# Fitting a nanobody to a helical patch on a Legionella protein

How do you grip a surface that is largely comfortable in water? Our target, a DUF4286 family protein from Legionella, presents helices rich in glutamate and glutamine, with a few aromatic rings among them. A binder has to pay for the water it displaces there, through hydrogen bonds or close packing.

Here is the target: MINQDNIIYEVNVCTHADIADEYYSWLREHTQQMLSFSGFKEVSILKEIKSDVKNLHYFTVHYYVESLHALEQYLSQHAEYMRAQALEKFSGQFTVSRRVFAVVYENRQ

And here is our starting nanobody: QVQLQESGGGLVQAGGSLRLSCAASGSLTDKDITTWYRQAPGKQREWVATMEPGGKLIYASSVEGRFTLSRDNAKNTVYLQMNSLKPEDTAVYYCNLYQKKKFYWGQGTQVTVSS

Modelled complex:
Amino acid sequence: MINQDNIIYEVNVCTHADIADEYYSWLREHTQQMLSFSGFKEVSILKEIKSDVKNLHYFTVHYYVESLHALEQYLSQHAEYMRAQALEKFSGQFTVSRRVFAVVYENRQ
Amino acid sequence: QVQLQESGGGLVQAGGSLRLSCAASGSLTDKDITTWYRQAPGKQREWVATMEPGGKLIYASSVEGRFTLSRDNAKNTVYLQMNSLKPEDTAVYYCNLYQKKKFYWGQGTQVTVSS
């Protein structure tokens, strides 16, 4: 059974090395605004420890969202302008892909 | 094409209040998104508050309960009422508008909170 609660919204970002530090600093603030949306509870920013590709840095953002409904509200109401913020500042110097997961098991110690 | 003019900044003692205004040169609508940001010297720009479509108000945790957004449709102006000001609120405050898939920025207004 797929639970429509306990959702991970994953955003994968690849930047040029020249802007990676600036992008990360901006991302810290961007994710704080994301947490203000209904149902967005936590965020983790993950940086790939090793990369085989020169001059590229890879970040993954995981938003913990309380339900699929909450994520759908974000996508319909806010996503366009939140995504536009990155385009305004970085002018396409990054690529992005997105996935949505349901958490089907977790064990936190 | 849309110009934003902030005003209302200044010097105030801790615990005091200021009201910032952001006047738009064109009409504001319920589809528009207005946001206040601030930037202190040597720090990155920080999100403060947003008026979303339909007038929903959201605030950064650092200002929630102290700052209040409002809008005067007749004047095409958004306000940020800042109460219980702290020295940590010292920054240049910027108004931002997202309208018809474009961002517009004001020039900023300085707020200085002395202890």

We number each chain sequentially, without an antibody numbering scheme. Every structure and outcome here is computed, and none has been checked by experiment. Each trial makes one mutation in the current lead, the best design so far, and is compared with it.

## Trial 1: phenylalanine 103 to aspartate

We begin in the binder's CDR3 loop, where Phe103 rests against the target's Ala84, Gln85 and Glu88. Aspartate here gives a large predicted loss, with no reliable bound arrangement. Removing the ring and putting a negative charge near Glu88 could both contribute.

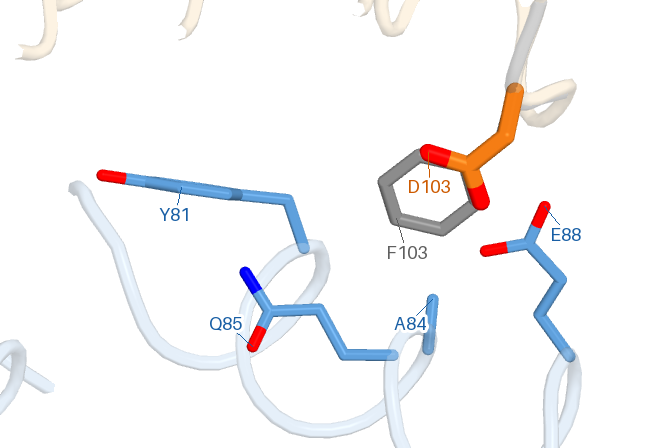
Phenylalanine 103 to aspartate, overlaid on the lead's pose near target Ala84, Gln85 and Glu88, with the old side chain gray, the new one orange and target residues blue. These views use one predicted model apiece and draw its polar contacts as dashes; only those that persist from model to model count as bonds in the text.

## Trial 2: phenylalanine 103 to glutamine

Now neutral glutamine replaces that same ring. It is predicted to weaken binding sharply, and the docking is again uncertain. So charge alone probably cannot explain aspartate's result.

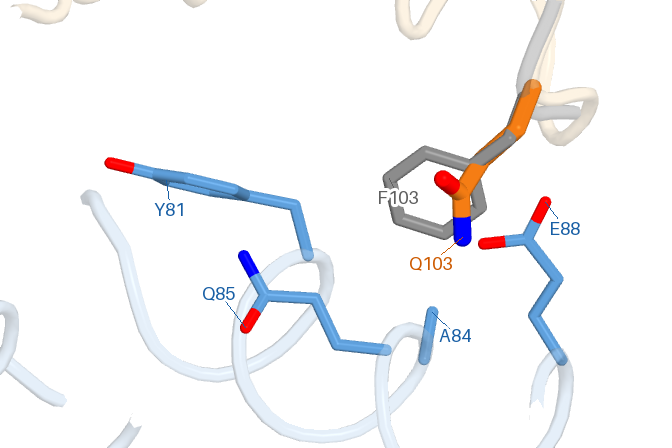
Phenylalanine 103 to glutamine, overlaid on the lead's pose beside target Ala84, Gln85 and Glu88.

## Trial 3: phenylalanine 103 to tyrosine

Tyrosine adds just a hydroxyl to the ring lying on target Ala84. The design comes out far behind in the prediction, without a dependable pose. Perhaps the hydroxyl is awkward to accommodate.

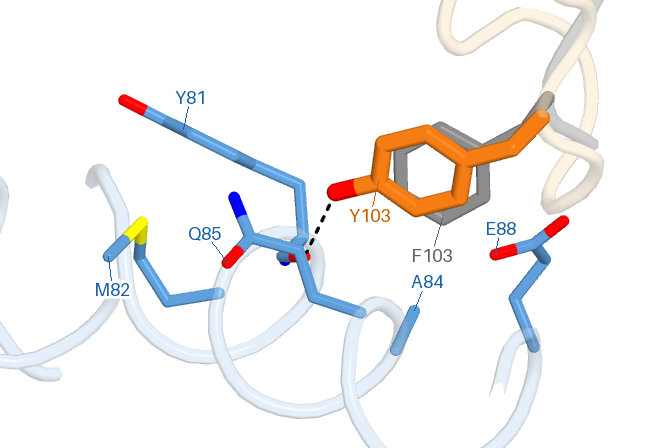
Phenylalanine 103 to tyrosine, with target Tyr81, Met82, Ala84, Gln85 and Glu88.

## Trial 4: isoleucine 33 to methionine

In CDR1, the binder's Ile33 leans on target Tyr81. Methionine is predicted to impair binding severely, and no convincing complex emerges. A flexible chain may brace that ring less well than a branched one.

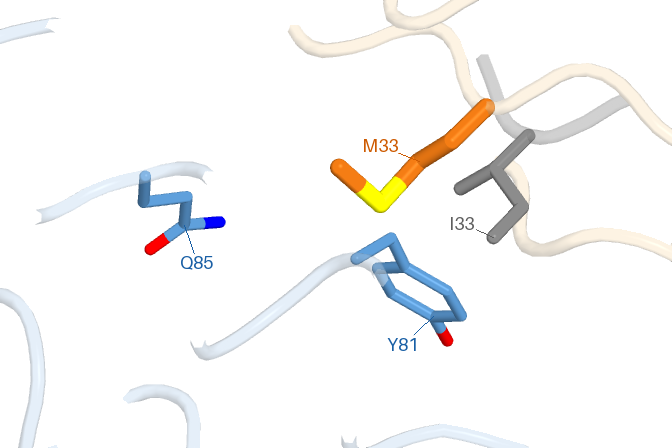
Isoleucine 33 to methionine, near target Tyr81 and Gln85.

## Trial 5: phenylalanine 103 to methionine

Back at the binder's Phe103, over target Ala84, Gln85 and Glu88, we try a hydrophobic chain. The result is a predicted loss, milder than the earlier ones here, though the pose is still doubtful. Methionine may replace part of the ring's packing.

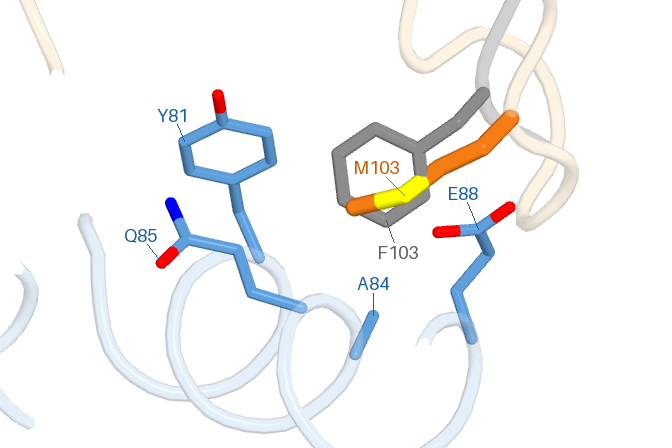
Phenylalanine 103 to methionine, facing target Tyr81, Ala84, Gln85 and Glu88.

## Trial 6: glutamate 52 to aspartate

The binder's Glu52, in CDR2, touches target His78 and hydrogen bonds to it. Shortening it to aspartate leaves predicted binding about level. Both contacts survive, which may explain the tie, and binder Tyr37 adds a hydrogen bond to target Gln85. We keep the starting design.

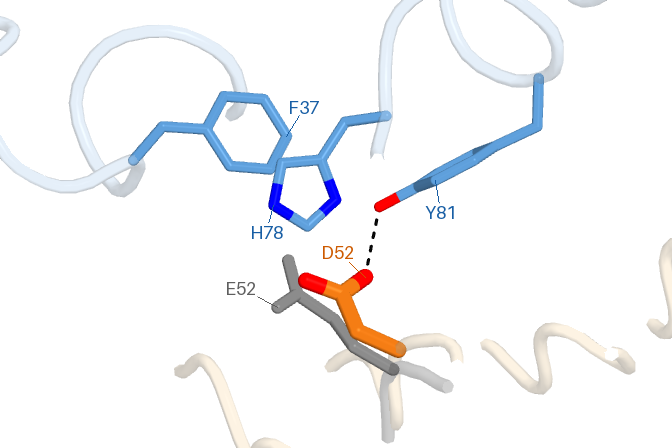
Glutamate 52 to aspartate, among target Phe37, His78 and Tyr81.

## Trial 7: phenylalanine 103 to valine

Valine offers a compact alternative to the ring spanning target Ala84 to Glu88. It falls far behind in the prediction, with no trustworthy placement. It is probably too short to cover that stretch of helix.

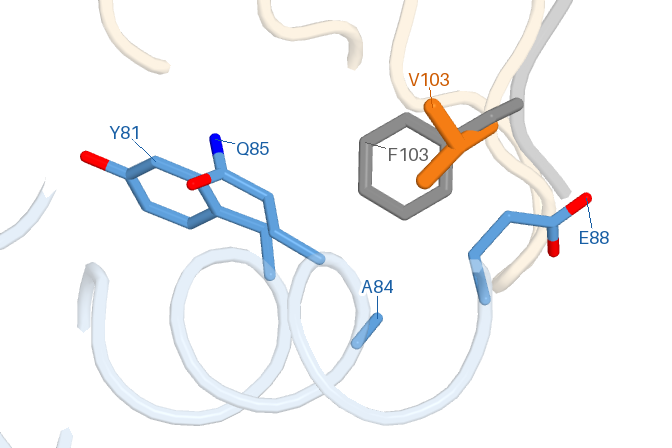
Phenylalanine 103 to valine, opposite target Ala84, Gln85 and Glu88.

## Trial 8: phenylalanine 103 to tryptophan

What about a larger ring against those same target residues? Tryptophan brings a large predicted loss and an unresolved binding mode. With no reliable contacts to inspect, we cannot say why.

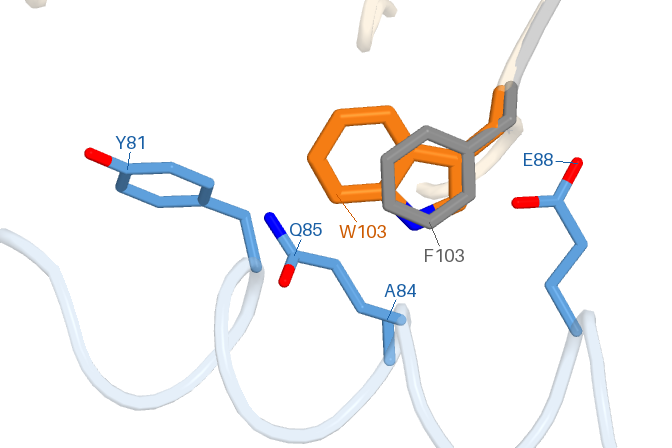
Phenylalanine 103 to tryptophan, overlaid on the lead's pose by target Tyr81, Ala84, Gln85 and Glu88.

## Trial 9: tyrosine 98 to phenylalanine

The binder's Tyr98, also in CDR3, lies against target Tyr81 and Ala84. Removing its hydroxyl is predicted to weaken binding greatly, leaving the pose uncertain. That hydroxyl has no modelled hydrogen bond to the target, so the contacts don't explain this.

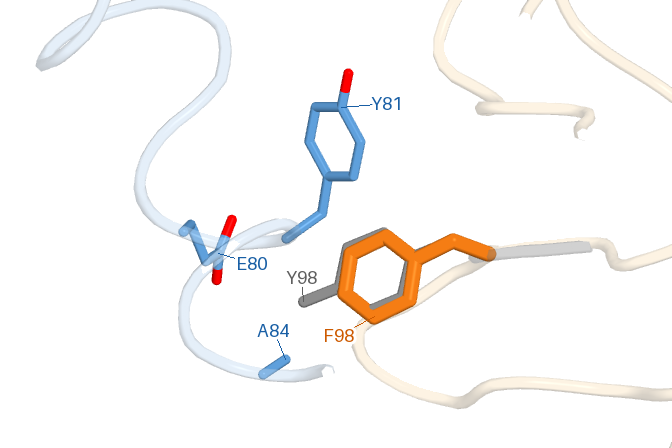
Tyrosine 98 to phenylalanine, overlaid on the lead's pose near target Glu80, Tyr81 and Ala84.

## Trial 10: glutamate 52 to glutamine

Here the binder's Glu52, partner of target His78, becomes a neutral amide. This is predicted to improve binding, and we carry it forward as the current lead.

Gln52 leaves His78 and hydrogen bonds to target Ser36, whose backbone also bonds to binder Lys56. In the binder's framework, Gln44 shifts from target Ser25 to Glu22, and Trp47 trades Ser36 for Glu29. Binder Thr50 loses its bond to target Gln33. Shedding the charge may let the whole interface settle more comfortably.

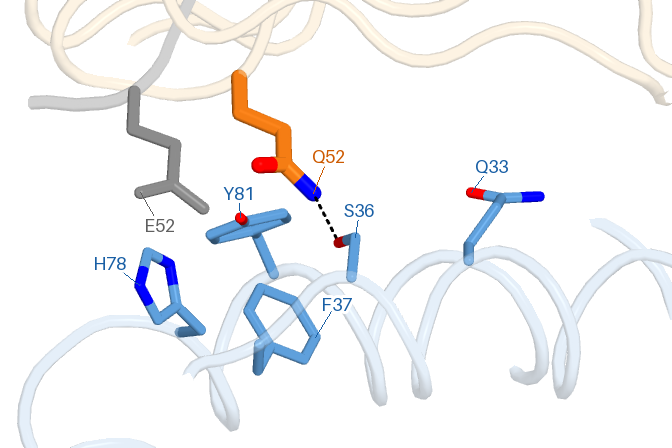
Glutamate 52 to glutamine, with target Gln33, Ser36, Phe37, His78 and Tyr81.

## Trial 11: lysine 101 to arginine

The binder's Lys101, in CDR3, only grazes target Glu80. Swapping in arginine produces a large predicted loss, and the complex becomes ill defined. The charge is unchanged, so the broad guanidinium group may be responsible, though so faint a contact explains little.

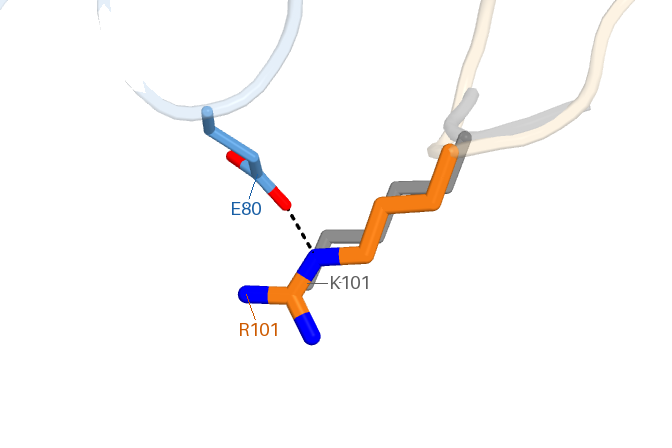
Lysine 101 to arginine, beside target Glu80.

## Trial 12: glutamine 52 to methionine

Next, methionine replaces the binder's Gln52, which hydrogen bonds to target Ser36. It comes out ahead in the prediction and becomes the current lead. Met52 nestles against target Phe37 and Tyr81, while binder Lys56 adds packing on Ser36. Covering aromatic surface seems worth more here than the surrendered hydrogen bond.

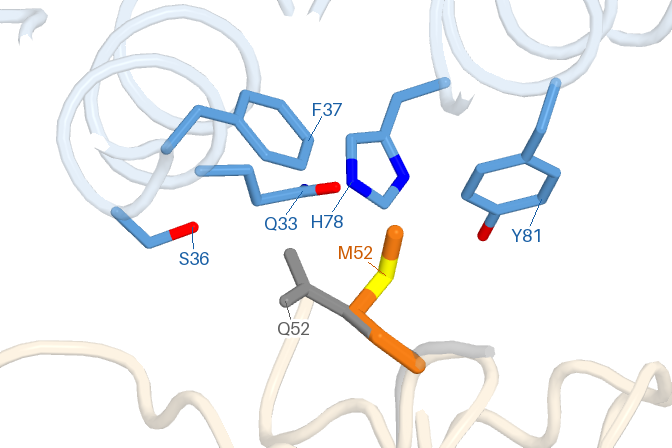
Glutamine 52 to methionine, among target Gln33, Ser36, Phe37, His78 and Tyr81.

## Trial 13: isoleucine 33 to tyrosine

We return to the binder's Ile33, still resting on target Tyr81, and install tyrosine. The mutation is predicted to strengthen binding, so it joins Met52 in the current lead.

Tyr33 packs against target His78 and Tyr81, and hydrogen bonds to His78 and the backbone of Gln77. Binder Phe103 gains contact with target Gln85, while Met52 lets go of Tyr81. A rigid ring with a polar tip likely suits this mixed surface, offering bonds that neither isoleucine nor methionine can.

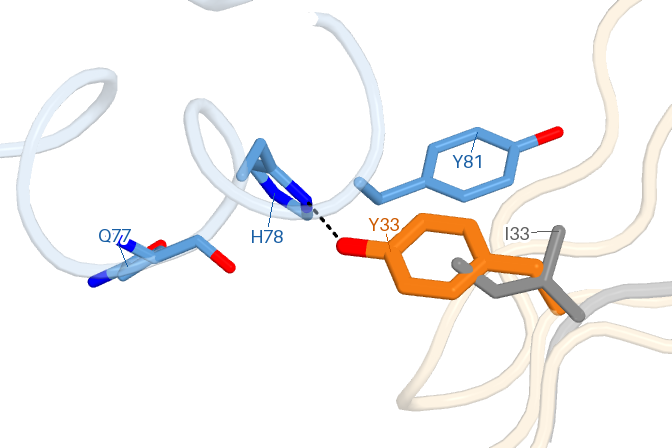
Isoleucine 33 to tyrosine, with target Gln77, His78 and Tyr81.

## Trial 14: phenylalanine 103 to tryptophan

In the current lead, Phe103 covers target Tyr81, Ala84, Gln85 and Glu88, and we try tryptophan again. Predicted binding is essentially unchanged, so phenylalanine stays. Trp103 touches the same residues. Since this mutation was so costly earlier, Met52 and Tyr33 may together make the interface more forgiving.

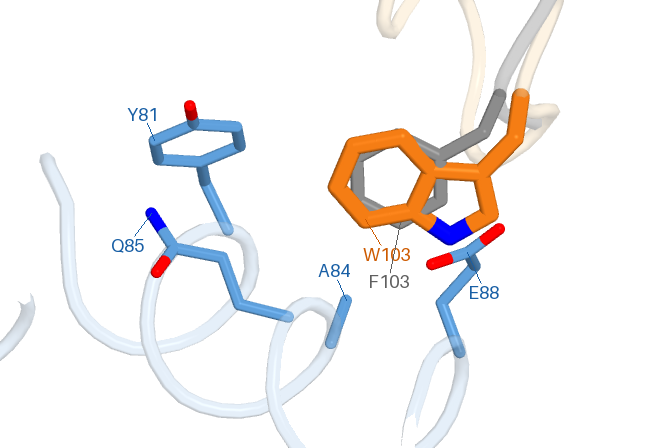
Phenylalanine 103 to tryptophan, against target Tyr81, Ala84, Gln85 and Glu88.

## Trial 15: tyrosine 98 to leucine

Leucine now replaces the binder ring that sits on target Tyr81 and Ala84. It is predicted to impair binding heavily, with no credible pose. Taken with phenylalanine's result, this suggests that hydrophobicity alone is insufficient at position 98.

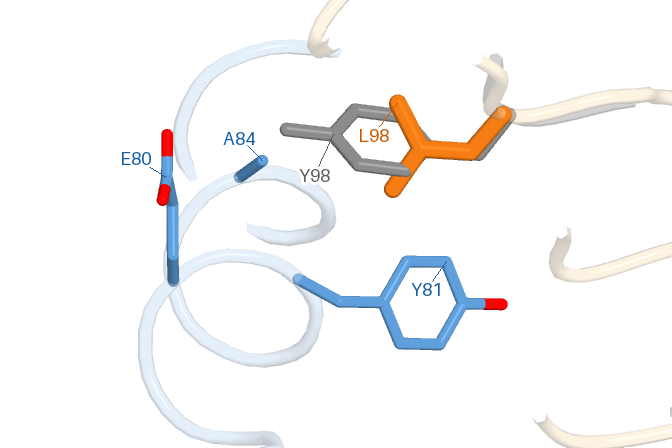
Tyrosine 98 to leucine, near target Glu80, Tyr81 and Ala84.

## Trial 16: lysine 101 to asparagine

The binder's Lys101 now packs against target Glu80 and forms a salt bridge with it. Asparagine comes out about even in the prediction, and we retain lysine. Asn101 scarcely reaches Glu80, so the salt bridge apparently adds little, perhaps because water competes for both charges.

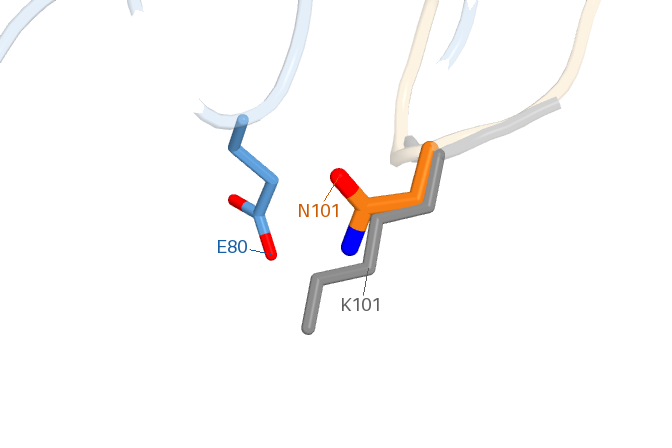
Lysine 101 to asparagine, beside target Glu80.

## Trial 17: lysine 101 to histidine

Histidine takes the place of that same lysine, paired with target Glu80. There is no appreciable predicted change, and the current lead stands. His101 hydrogen bonds to Glu80, seemingly an adequate substitute.

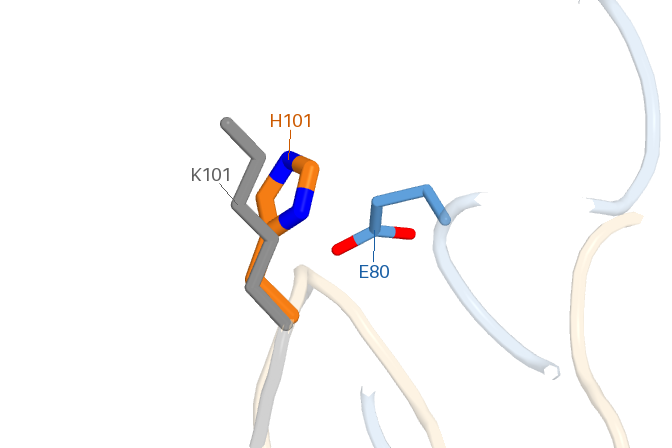
Lysine 101 to histidine, facing target Glu80.

## What this target wants

The best design carries two mutations, isoleucine 33 to tyrosine and glutamate 52 to methionine. It comes out far ahead of the start in the prediction, with a confidently modelled interface.

Here is its sequence: QVQLQESGGGLVQAGGSLRLSCAASGSLTDKDYTTWYRQAPGKQREWVATMMPGGKLIYASSVEGRFTLSRDNAKNTVYLQMNSLKPEDTAVYYCNLYQKKKFYWGQGTQVTVSS

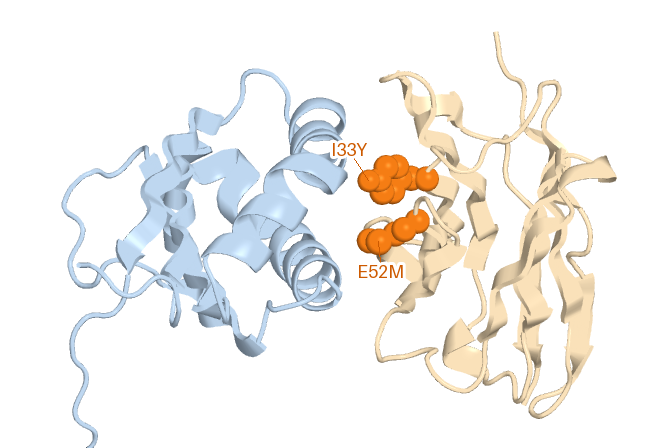
The final complex, with the target pale blue, the binder pale orange and the side chains that differ from the start as orange spheres.

The predictions favor surrounding the target's aromatic residues. At binder position 33, they prefer a tyrosine that both packs and hydrogen bonds around target Gln77, His78 and Tyr81. At 52, they prefer hydrophobic methionine against target Phe37 over an amide or either acid.

In CDR3, they favor keeping Tyr98, hydroxyl included, on target Tyr81 and Ala84, and Phe103 along the same helix. Tryptophan matches Phe103 only once Tyr33 and Met52 are present. Position 101 accepts lysine, asparagine or histidine in that setting. Binder Trp47, Lys56, Ile58 and Trp105 supply further contacts, though none was varied.

The predictions argue against methionine at 33, phenylalanine or leucine at 98, arginine at 101, and tyrosine or nonaromatic side chains at 103. Most of those were tried only before Tyr33 and Met52 arrived, so their predicted cost may depend on the rest of the interface.